Side chain by side chain: an antibody against a DUF429 protein

The target is a DUF429 domain-containing protein, and the sequence here may be just one domain of it. The site combines a glycine-rich loop near the start of the chain with neighbouring strands, loops and helices. The binder is an antibody Fv, a paired heavy-chain and light-chain variable domain. All structures and binding effects here are model predictions, so experiments could show something different.

Target sequence: MPLTFIGIDPETGQNGSPTAWVDSETRDIVVQSYTADEETRAECVRTTALGHAKGIPAHETVIRIPLRMVPMLREACDAAERAQL

Starting antibody: VH: QVQLQQSGPGLVKPSQTLSLTCGISGDSISTTGNSWNWLRQSPSRGLEWLGRTYYRSQWNNDYAVSMKSRITINPDTSRNQFSLQLNSVTPEDTAVYYCARKYVDTTGKDTPPEYVWGRGTLVTVSS VL: QSVLTQPPSASGTPGQRVTISCSGSSSNIGRVVVNWYQQVPGKPPKLLIYYNMYRASGVSDRFSGSKSGTSASLAISGLQSEDEADYYCEAYDFSLNGTVFGGGTKLTVL

Predicted starting complex, target first:
């Protein structure tokens, strides 16, 4: 599983940082980022799509991607699409 | 509100050590998310980031590669201050030195990455 | 020499649009956000634009930022005399393990 590095948040220092990659085989975007707090998770549950089960399944999680990472996420999306094209 | 108070001598002879101190009021030096930075500015070299210290599980330091062999930044938790030591100075180290706090939210609820600046200290390196 | 390259000066007349470029590399602007600072004489730099394109609090919408590839740009529309200042771009550099600034651009309003 080769991951192509896209970008990392240098602002959080040496002990963990939000990071984005693209899996070059599947073209999935792989993201390391902050675990959502209970307030955020509750709001996700409240605003879920109509007709879908409420709650966050055990095999899924909610993360926060800080605003400073948005350009890197855009780059990850572009890179994933380029591999497809 | 966080305020920074710089102190230290304004004249240093070549080959000596430049030492500056930055006192902190309005927050703790140990608060996660804060980073405690030294920068400098001169007409010839412009604005330069020198390094930082911060607490995340332990004290960490990051130094500019160009300064790494000569620089030390130390936190002092008992006095709520941090210091700069720059060894073996030359006239090229003449600059206005700033201490600055930058807060980076670590919960994903972003805030603008604003520096809170000290007033600056002109340090002249001259014999 | 600055890791991030800016023109040393720029000028315009009131009402015009001026742009200031910031050229970097894949070790900095190519992978991270860019911030812009305004500095008037005798004061420390003030945050103007952060994370490529967002205005700091109290900054006029005449200021805008953008990034493409390894370059960033600051634009000032409707130029006014109080815009006369030094402007710096800033980004993290992974090969230098630290924050780097451009050399600065002195903007003159004619």
């Amino acid at each position: 599983m080769p991951l192509t590095f896209i970008g990392i948040d240098p602002e959080t220092g040496q002990n963990g940082s939000p990071t984005a990659w693209v899996d070059s085989e599947t073209r999935d975007i792989v993201v390391q980022s902050y675990t959502a707090d209970e307030e955020t998770r509750a709001e996700c549950v409240r605003t879920t799509a109509l007709g879908h089960a409420k709650g966050i399944p055990a095999h899924e999680t909610v993360i926060r991607i800080p605003l400073r990472m948005v350009p890197m996420l855009r780059e990850a999306c572009d890179a994933a699409e380029r591999a497809q094209l | 509100q966080v305020q920074l108070q710089q102190s230290g001598p304004g004249l240093v002879k070549p080959s000596q050590t430049l030492s500056l101190t930055c006192g902190i009021s309005g927050d703790s030096i140990s608060t996660t998310g804060n980073s405690w930075n030294w920068l400098r500015q001169s007409p010839s070299r412009g604005l330069e980031w020198l390094g930082r210290t911060y607490y995340r599980s332990q004290w960490n330091n990051d130094y500019a590669v160009s300064m790494k062999s000569r620089i030390t930044i130390n936190p002092d938790t008992s006095r709520n201050q941090f210091s700069l030591q720059l060894n073996s100075v030359t006239p090229e180290d003449t600059a206005v030195y700033y201490c600055a706090r930058k807060y980076v939210d670590t919960t994903g609820k972003d805030t603008p990455p604003e520096y809170v600046w000290g007033r600056g200290t002109l340090v002249t390196v001259s014999s | 020499q600055s890791v991030l390259t800016q023109p040393p000066s720029a000028s315009g007349t009131p009402g015009q649009r001026v742009t200031i470029s910031c050229s970097g590399s894949s070790s900095n602007i190519g992978r991270v956000v860019v911030n812009w600072y305004q500095q008037v004489p005798g004061k420390p730099p003030k945050l103007l634009i952060y994370y490529n394109m967002y205005r700091a609090s109290g900054v006029s919408d005449r200021f805008s930022g953008s990034k493409s590839g390894t370059s960033a740009s600051l634009a000032i529309s409707g130029l006014q005399s109080e815009d006369e200042a030094d402007y710096y771009c800033e980004a993290y550099d992974f090969s230098l393990n630290g924050t780097v600034f451009g050399g600065g651009t002195k903007l003159t309003v004619l």

Numbering runs sequentially along each chain, not by an antibody scheme. Antibody residues are marked heavy-chain or light-chain, and the rest belong to the target. Each step makes a few swaps in the running best, initially the starting antibody, and is compared with it.

1. What happens with tyrosine in place of heavy-chain Asn61 and arginine in place of light-chain Tyr51? The design ranks lower, and the start remains the running best. Heavy-chain Asn61 had hydrogen-bonded through its backbone to the target's Gln14, while the light-chain tyrosine lay against Leu67 and Arg68. The variant cannot be placed reliably, but a positive charge beside the target's Arg68 is a plausible liability.

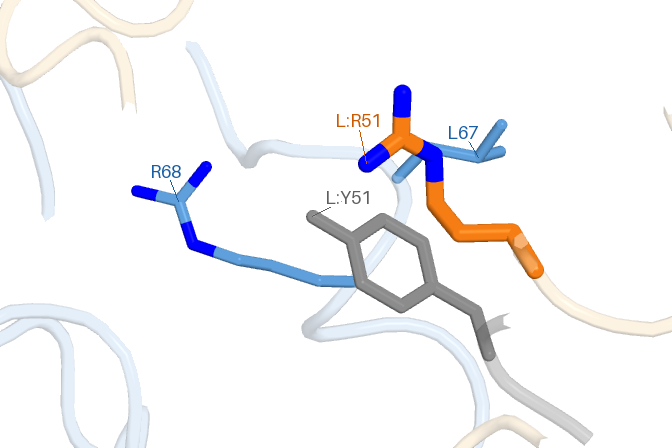
Arginine in place of light-chain Tyr51 near Leu67 and Arg68, with the old side chain gray, the new one orange and target residues blue. In every panel, a dashed line is a polar contact in that particular model; the discussion ignores those that don't recur across predictions.

2. How does the third heavy-chain loop take serine in place of both Thr107 and Asp110? This pair is predicted to bind more tightly and becomes the running best. Heavy-chain 107 only grazes the target either way. The aspartate had rested on Pro66 and Leu67 and formed a salt bridge with Arg68; its replacement hydrogen-bonds to the Leu67 backbone. Light-chain Phe94 also gains contact with Met72. Giving up a salt bridge makes the gain hard to explain, though a small neutral group may be cheaper to bury here.

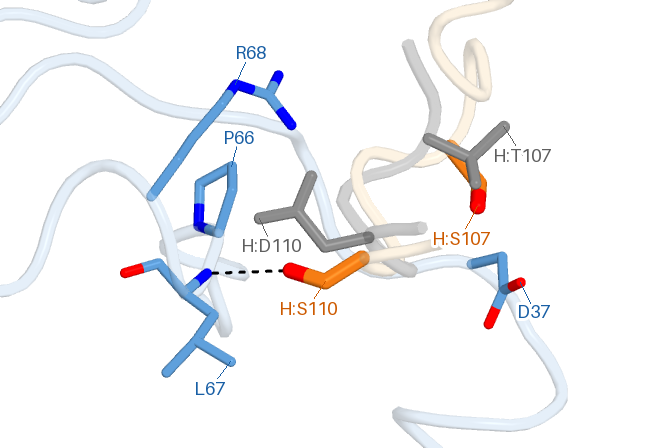
Serines in place of heavy-chain Asp110 and Thr107, with the target's Asp37, Pro66, Leu67 and Arg68.

3. What about asparagine in place of heavy-chain Ser57 and glutamate in place of light-chain Arg31? Together they are expected to hurt, and neither is kept. The serine only brushed the target's Asn15, whereas the arginine hydrogen-bonded to the backbone of Ile6. No dependable structure emerges, but glutamate cannot donate that bond and might be repelled by the target's nearby Glu75.

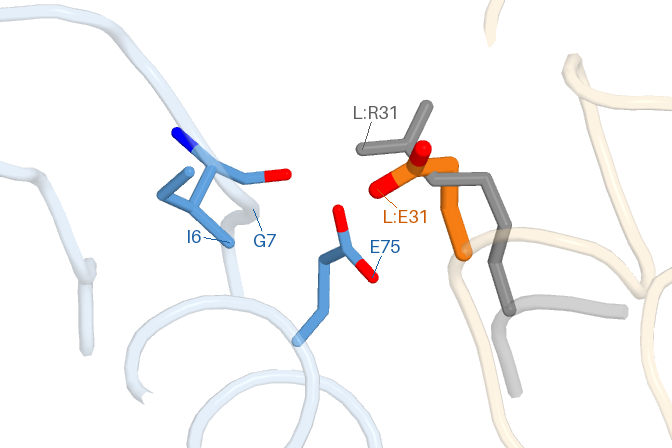
Glutamate in place of light-chain Arg31, with the target's Ile6, Gly7 and Glu75.

4. Suppose the heavy chain gets glycine in place of Ser57 and arginine in place of Gly108? The result scores below the running best. Both original residues made only glancing contact, the serine with Asn15 and the glycine with Tyr34, Arg64 and Pro66. The new binding arrangement is uncertain, though a long, positive side chain could crowd and repel the target's Arg64.

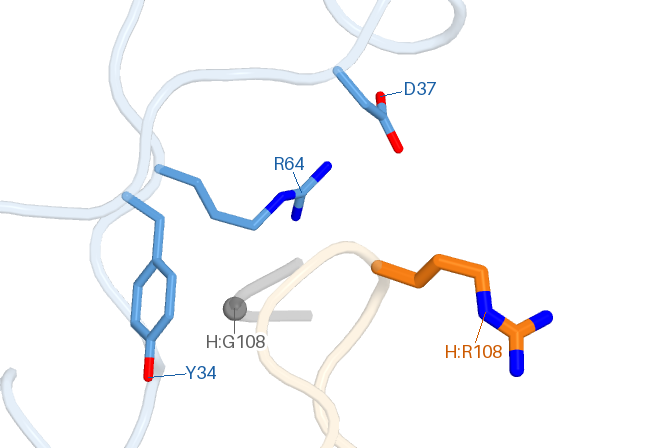
Arginine in place of heavy-chain Gly108, laid onto the earlier design's pose beside the target's Tyr34, Asp37 and Arg64.

5. What comes of three heavy-chain swaps, lysine in place of Arg56, arginine in place of Lys109 and valine in place of Tyr115? The trio ranks higher and is carried forward. Heavy-chain Lys56 keeps the hydrogen bonds to the Thr12 and Gly16 backbones, trades the Asn15 backbone for that of Gln14, and adds a bond to Ser17. Its compact charged tip seems well suited to this cluster of oxygens. Heavy-chain Arg109 retains the salt bridge to Glu39 and now also lies against it, while heavy-chain 115 has no lasting contact before or after. No single swap can claim the gain.

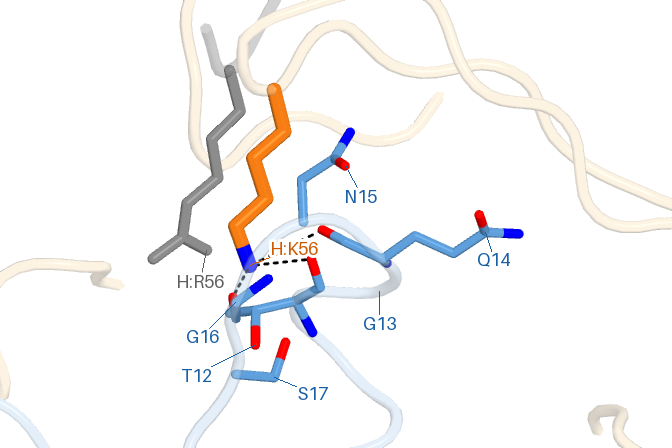
Lysine in place of heavy-chain Arg56, beside the target loop from Thr12 to Ser17.

6. How about glycine in place of heavy-chain Arg52, with asparagine in place of light-chain Tyr51 and aspartate in place of light-chain Asn52? Predicted binding weakens, so all three are set aside. Glycine forfeits the arginine's hydrogen bond to the target's Pro10 backbone. The new asparagine still meets Arg68 but misses Leu67, which the larger ring covered. Light-chain 52 skims Pro71 in both versions, so the lost contacts are the likelier cause.

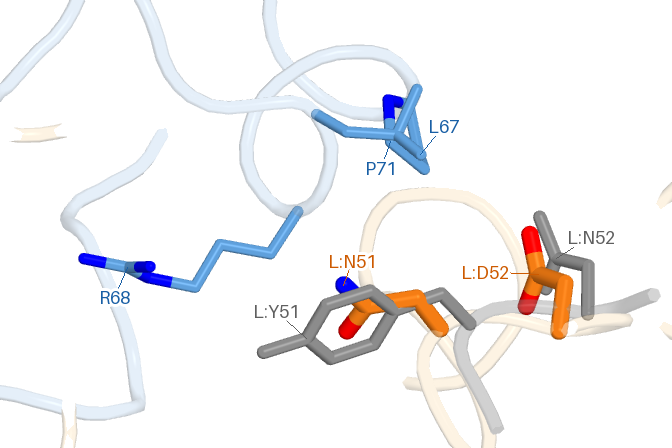
Asparagine in place of light-chain Tyr51 and aspartate in place of light-chain Asn52, with the target's Leu67, Arg68 and Pro71.

7. What follows from leucine in place of heavy-chain Lys102, arginine in place of heavy-chain Ser107 and proline in place of light-chain Val32? The design ranks far lower, and its position on the target is unresolved. The lysine had paired with the target's Glu11, a salt bridge leucine cannot make. The serine and valine made only light contact, but added bulk or a stiffer backbone could also contribute.

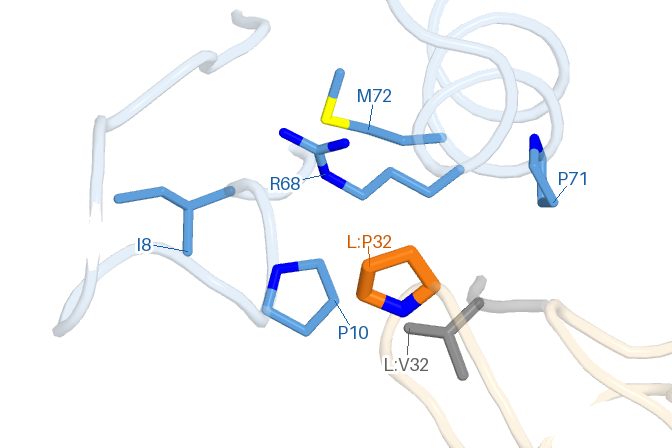
Proline in place of light-chain Val32, with the target's Ile8, Pro10, Arg68, Pro71 and Met72.

8. Where do lysine in place of heavy-chain Arg109 and phenylalanine in place of light-chain Tyr54 leave things? They score below the running best. The lysine forms salt bridges with both Asp37 and Glu39 but lacks arginine's close fit against Glu39. Phenylalanine rests on Leu67 just as tyrosine did. Elsewhere, light-chain Phe94 shifts from Ile8 to Pro10 and heavy-chain Lys56 loses its bond to Gln14, so the cost may be spread across the interface.

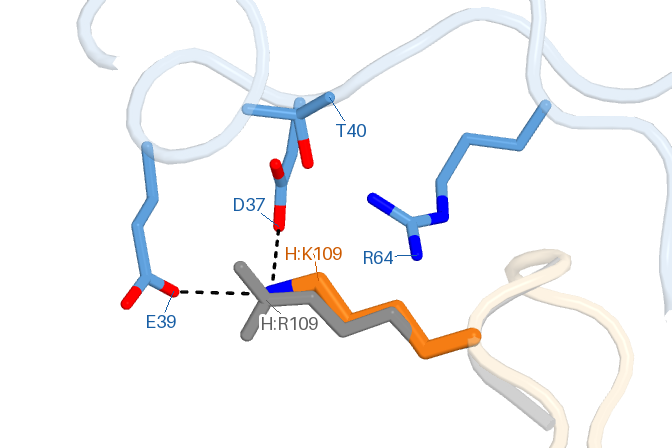
Lysine in place of heavy-chain Arg109, with the target's Asp37, Glu39, Thr40 and Arg64.

9. And leucine in place of heavy-chain Lys56, with lysine in place of light-chain Arg31? This variant is predicted to bind much more weakly. Heavy-chain Lys56 had fed hydrogen bonds into the target loop from Thr12 to Ser17, which a leucine side chain cannot do. The shorter light-chain residue may also miss the Ile6 backbone. Without a trustworthy model of the complex, both explanations remain inferences.

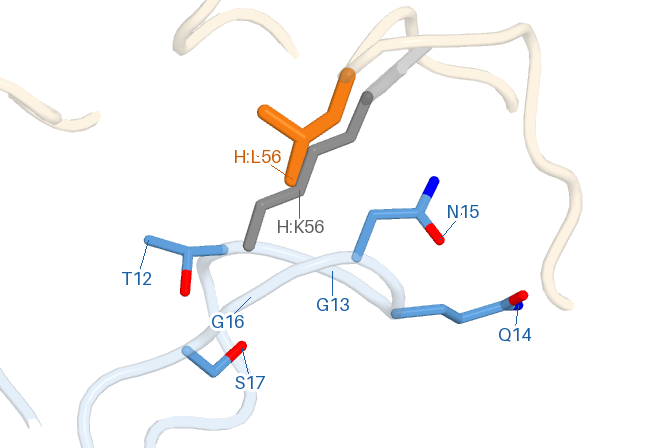
Leucine in place of heavy-chain Lys56, beside the target's Thr12 through Ser17.

10. What is the effect of leucine in place of heavy-chain Ser57 and arginine in place of light-chain Phe94? The pair is expected to hurt binding. Leucine, like serine, hardly meets the target's Asn15. Arginine gains a salt bridge to Glu75 and a hydrogen bond to the Ile6 backbone, but abandons the ring's contacts with Ile8 and Met72. The third heavy-chain loop also loosens around Glu11 and Arg68. Polar bonds may be poor payment for uncovering a greasy patch.

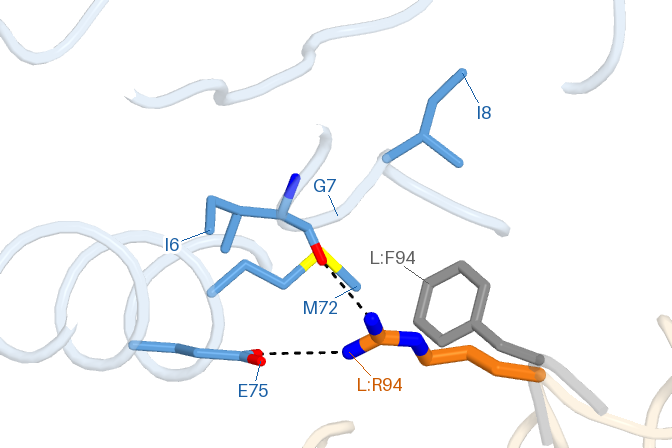
Arginine in place of light-chain Phe94, with the target's Ile6, Gly7, Ile8, Met72 and Glu75.

11. How does the antibody fare with glycine in place of heavy-chain Asn60 and leucine in place of light-chain Tyr92? It scores far below the running best, with no convincing docked arrangement. The asparagine had leaned on the target's Gln14 and hydrogen-bonded to Asn15, and glycine has no side chain for either job. The tyrosine had covered Pro10, and leucine lacks the flat aromatic face that often suits proline.

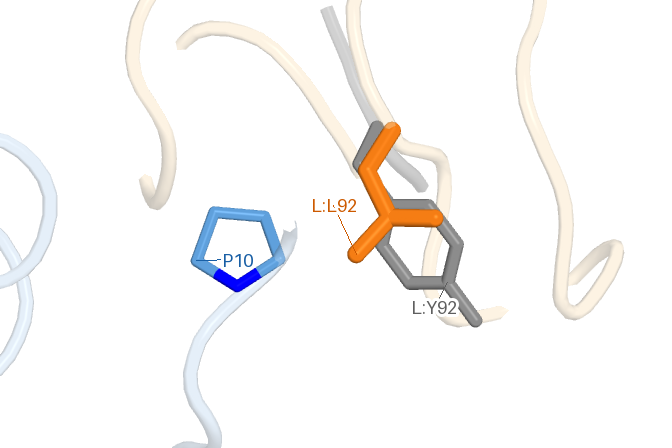
Leucine in place of light-chain Tyr92, beside the target's Pro10.

12. What if lysine in place of heavy-chain Arg109 comes with threonine in place of light-chain Val33? The combination ranks lower. Lysine again bridges to Asp37 and Glu39 without lying against the latter, and threonine keeps valine's contacts with Arg68 and Pro71. Heavy-chain Gly108 loses a backbone bond to Arg64, and light-chain Tyr51 slips off Leu67. Together with step 8, this hints at a preference for arginine, though lysine is never tested alone.

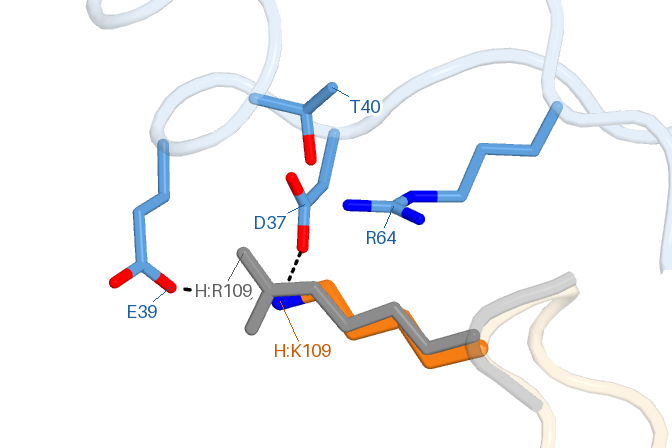
Lysine in place of heavy-chain Arg109, near the target's Asp37, Glu39, Thr40 and Arg64.

13. What do isoleucine in place of Val104 and asparagine in place of both Thr106 and Arg109 do in the heavy chain? They are predicted to weaken binding greatly. Heavy-chain Asn109 hydrogen-bonds to Arg64 but has no charge for a salt bridge to Glu39. Isoleucine, although larger, only grazes Glu11 and Arg68, where valine sat snugly. Heavy-chain 106 stays peripheral, so the missing charge and looser fit probably matter most.

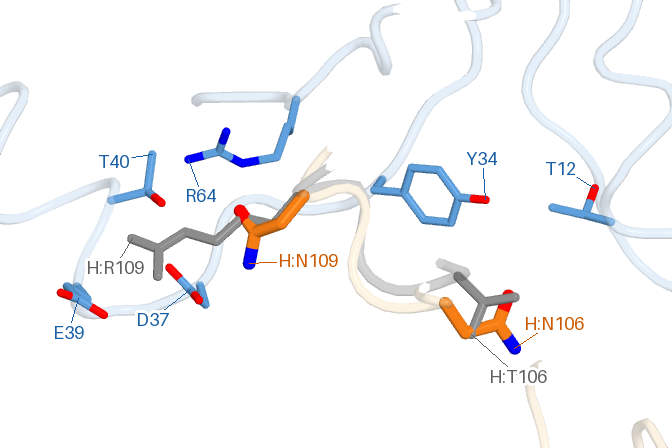
Asparagines in place of heavy-chain Arg109 and Thr106, with the target's Thr12, Tyr34, Asp37, Glu39 and Arg64.

14. What about tryptophan in place of heavy-chain Tyr54 and glutamate in place of light-chain Tyr54? The design scores below the running best. Tryptophan covers Thr12 as well as Gly13 but loses tyrosine's hydrogen bond to the Gln14 backbone. Nearby heavy-chain Lys56 sheds bonds to Gln14 and Ser17, perhaps displaced by the bigger ring. Glutamate, a poor partner for a nonpolar surface, keeps only faint contact with Leu67.

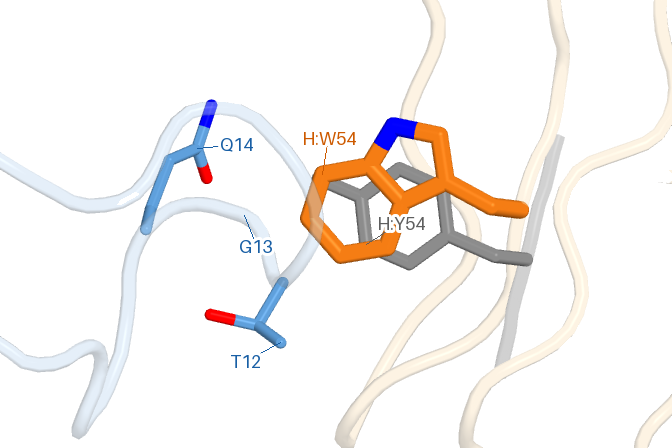
Tryptophan in place of heavy-chain Tyr54, with the target's Thr12, Gly13 and Gln14.

15. How do proline in place of heavy-chain Lys102 and lysine in place of heavy-chain Arg109 perform? The variant ranks much lower, and how it sits on the target is unclear. Proline removes the charge that paired with Glu11 and may distort the loop. Lysine at heavy-chain 109 accompanied smaller losses in steps 8 and 12, which points suspicion at the proline.

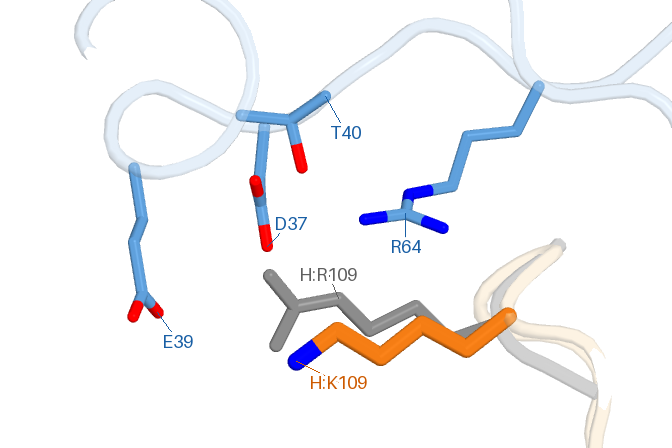
Lysine in place of heavy-chain Arg109, shown with the target's Asp37, Glu39, Thr40 and Arg64.

16. What happens in the light chain with valine in place of Gly30 and aspartate in place of Asn52? The pair is expected to help, and becomes the running best. Valine brushes Pro71 and Glu75, where glycine had no stable contact, and light-chain Val32 settles onto Pro10. Aspartate skims Pro71 much as asparagine did. These small changes explain the gain only partly, and the aspartate also featured in step 6's loss, so its own contribution is unknown.

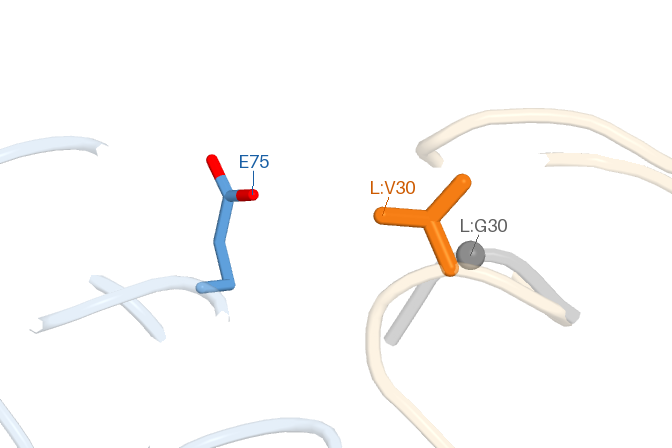
Valine in place of light-chain Gly30, near the target's Glu75.

17. What results from glycine in place of heavy-chain Arg109 and methionine in place of light-chain Arg31? The design is predicted to bind far more weakly. The heavy-chain arginine, by now paired with both Asp37 and Glu39, gives way to just a backbone bond with Arg64. Methionine lies against Ile6 and Glu75, but the hydrogen bonds to the Ile6 and Met72 backbones disappear. New heavy-chain contacts with Glu11, Tyr34 and Asp37 apparently cannot compensate.

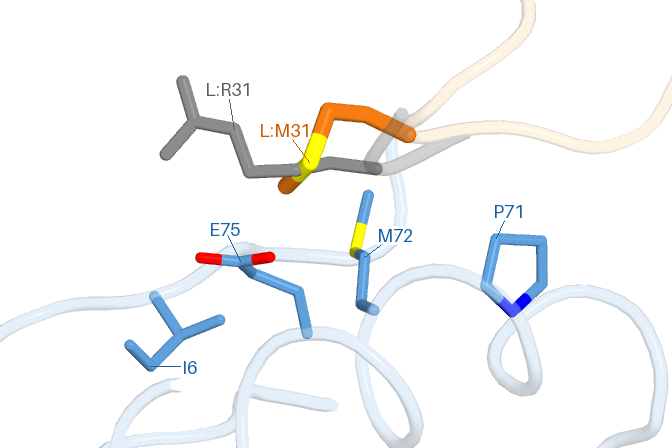
Methionine in place of light-chain Arg31, with the target's Ile6, Pro71, Met72 and Glu75.

18. What of asparagine in place of heavy-chain Ser110 and lysine in place of light-chain Tyr51? They rank far lower and yield no reliable complex. The serine had hydrogen-bonded to the Leu67 backbone, and the tyrosine had covered Leu67 and Arg68. As in step 1, a positive side chain replaces the ring beside a target arginine, though the bulkier asparagine may share the blame.

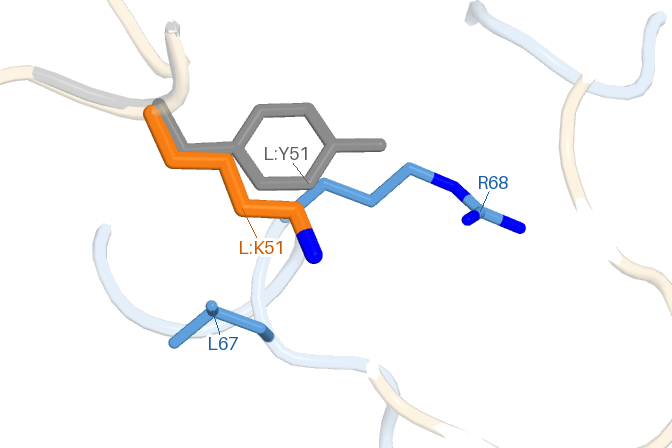
Lysine in place of light-chain Tyr51, laid onto the earlier design's pose beside the target's Leu67 and Arg68.

The overall best is the design from step 16, which ranks far higher than the start, with moderate confidence in its predicted interface. It carries heavy-chain Lys56, Ser107, Arg109, Ser110 and Val115, plus light-chain Val30 and Asp52.

Final antibody: VH: QVQLQQSGPGLVKPSQTLSLTCGISGDSISTTGNSWNWLRQSPSRGLEWLGRTYYKSQWNNDYAVSMKSRITINPDTSRNQFSLQLNSVTPEDTAVYYCARKYVDTSGRSTPPEVVWGRGTLVTVSS VL: QSVLTQPPSASGTPGQRVTISCSGSSSNIVRVVVNWYQQVPGKPPKLLIYYDMYRASGVSDRFSGSKSGTSASLAISGLQSEDEADYYCEAYDFSLNGTVFGGGTKLTVL

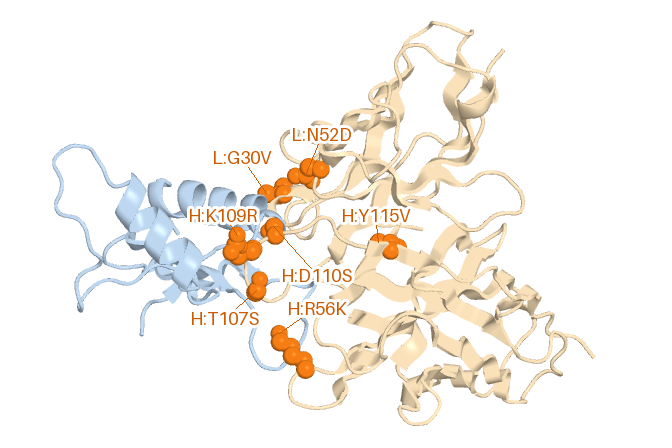
The whole final complex, with the target pale blue, the antibody pale orange and side chains that differ from the start as orange spheres.

So what does this target want? Since swaps always come in groups, the answer rests on patterns. The predictions favor positive side chains facing its acidic residues: heavy-chain Lys102 at Glu11, and heavy-chain Arg109 at Asp37 and Glu39. Along the loop from Pro10 to Ser17, they favor hydrogen-bond donors, namely heavy-chain Arg52, Tyr54, Lys56 and Asn60. Light-chain Arg31 serves the Ile6 backbone in the same way, and a small heavy-chain Ser110 suits the Leu67 backbone.

On the nonpolar surfaces, the predictions favor light-chain aromatic rings: Tyr51 and Tyr54 on Leu67, Tyr92 on Pro10, and Phe94 on Ile8 and Met72. They disfavor replacing those rings with charged or smaller residues, stripping the charge from heavy-chain 56, 102 or 109, and putting a positive side chain at light-chain 51, beside the target's Arg68.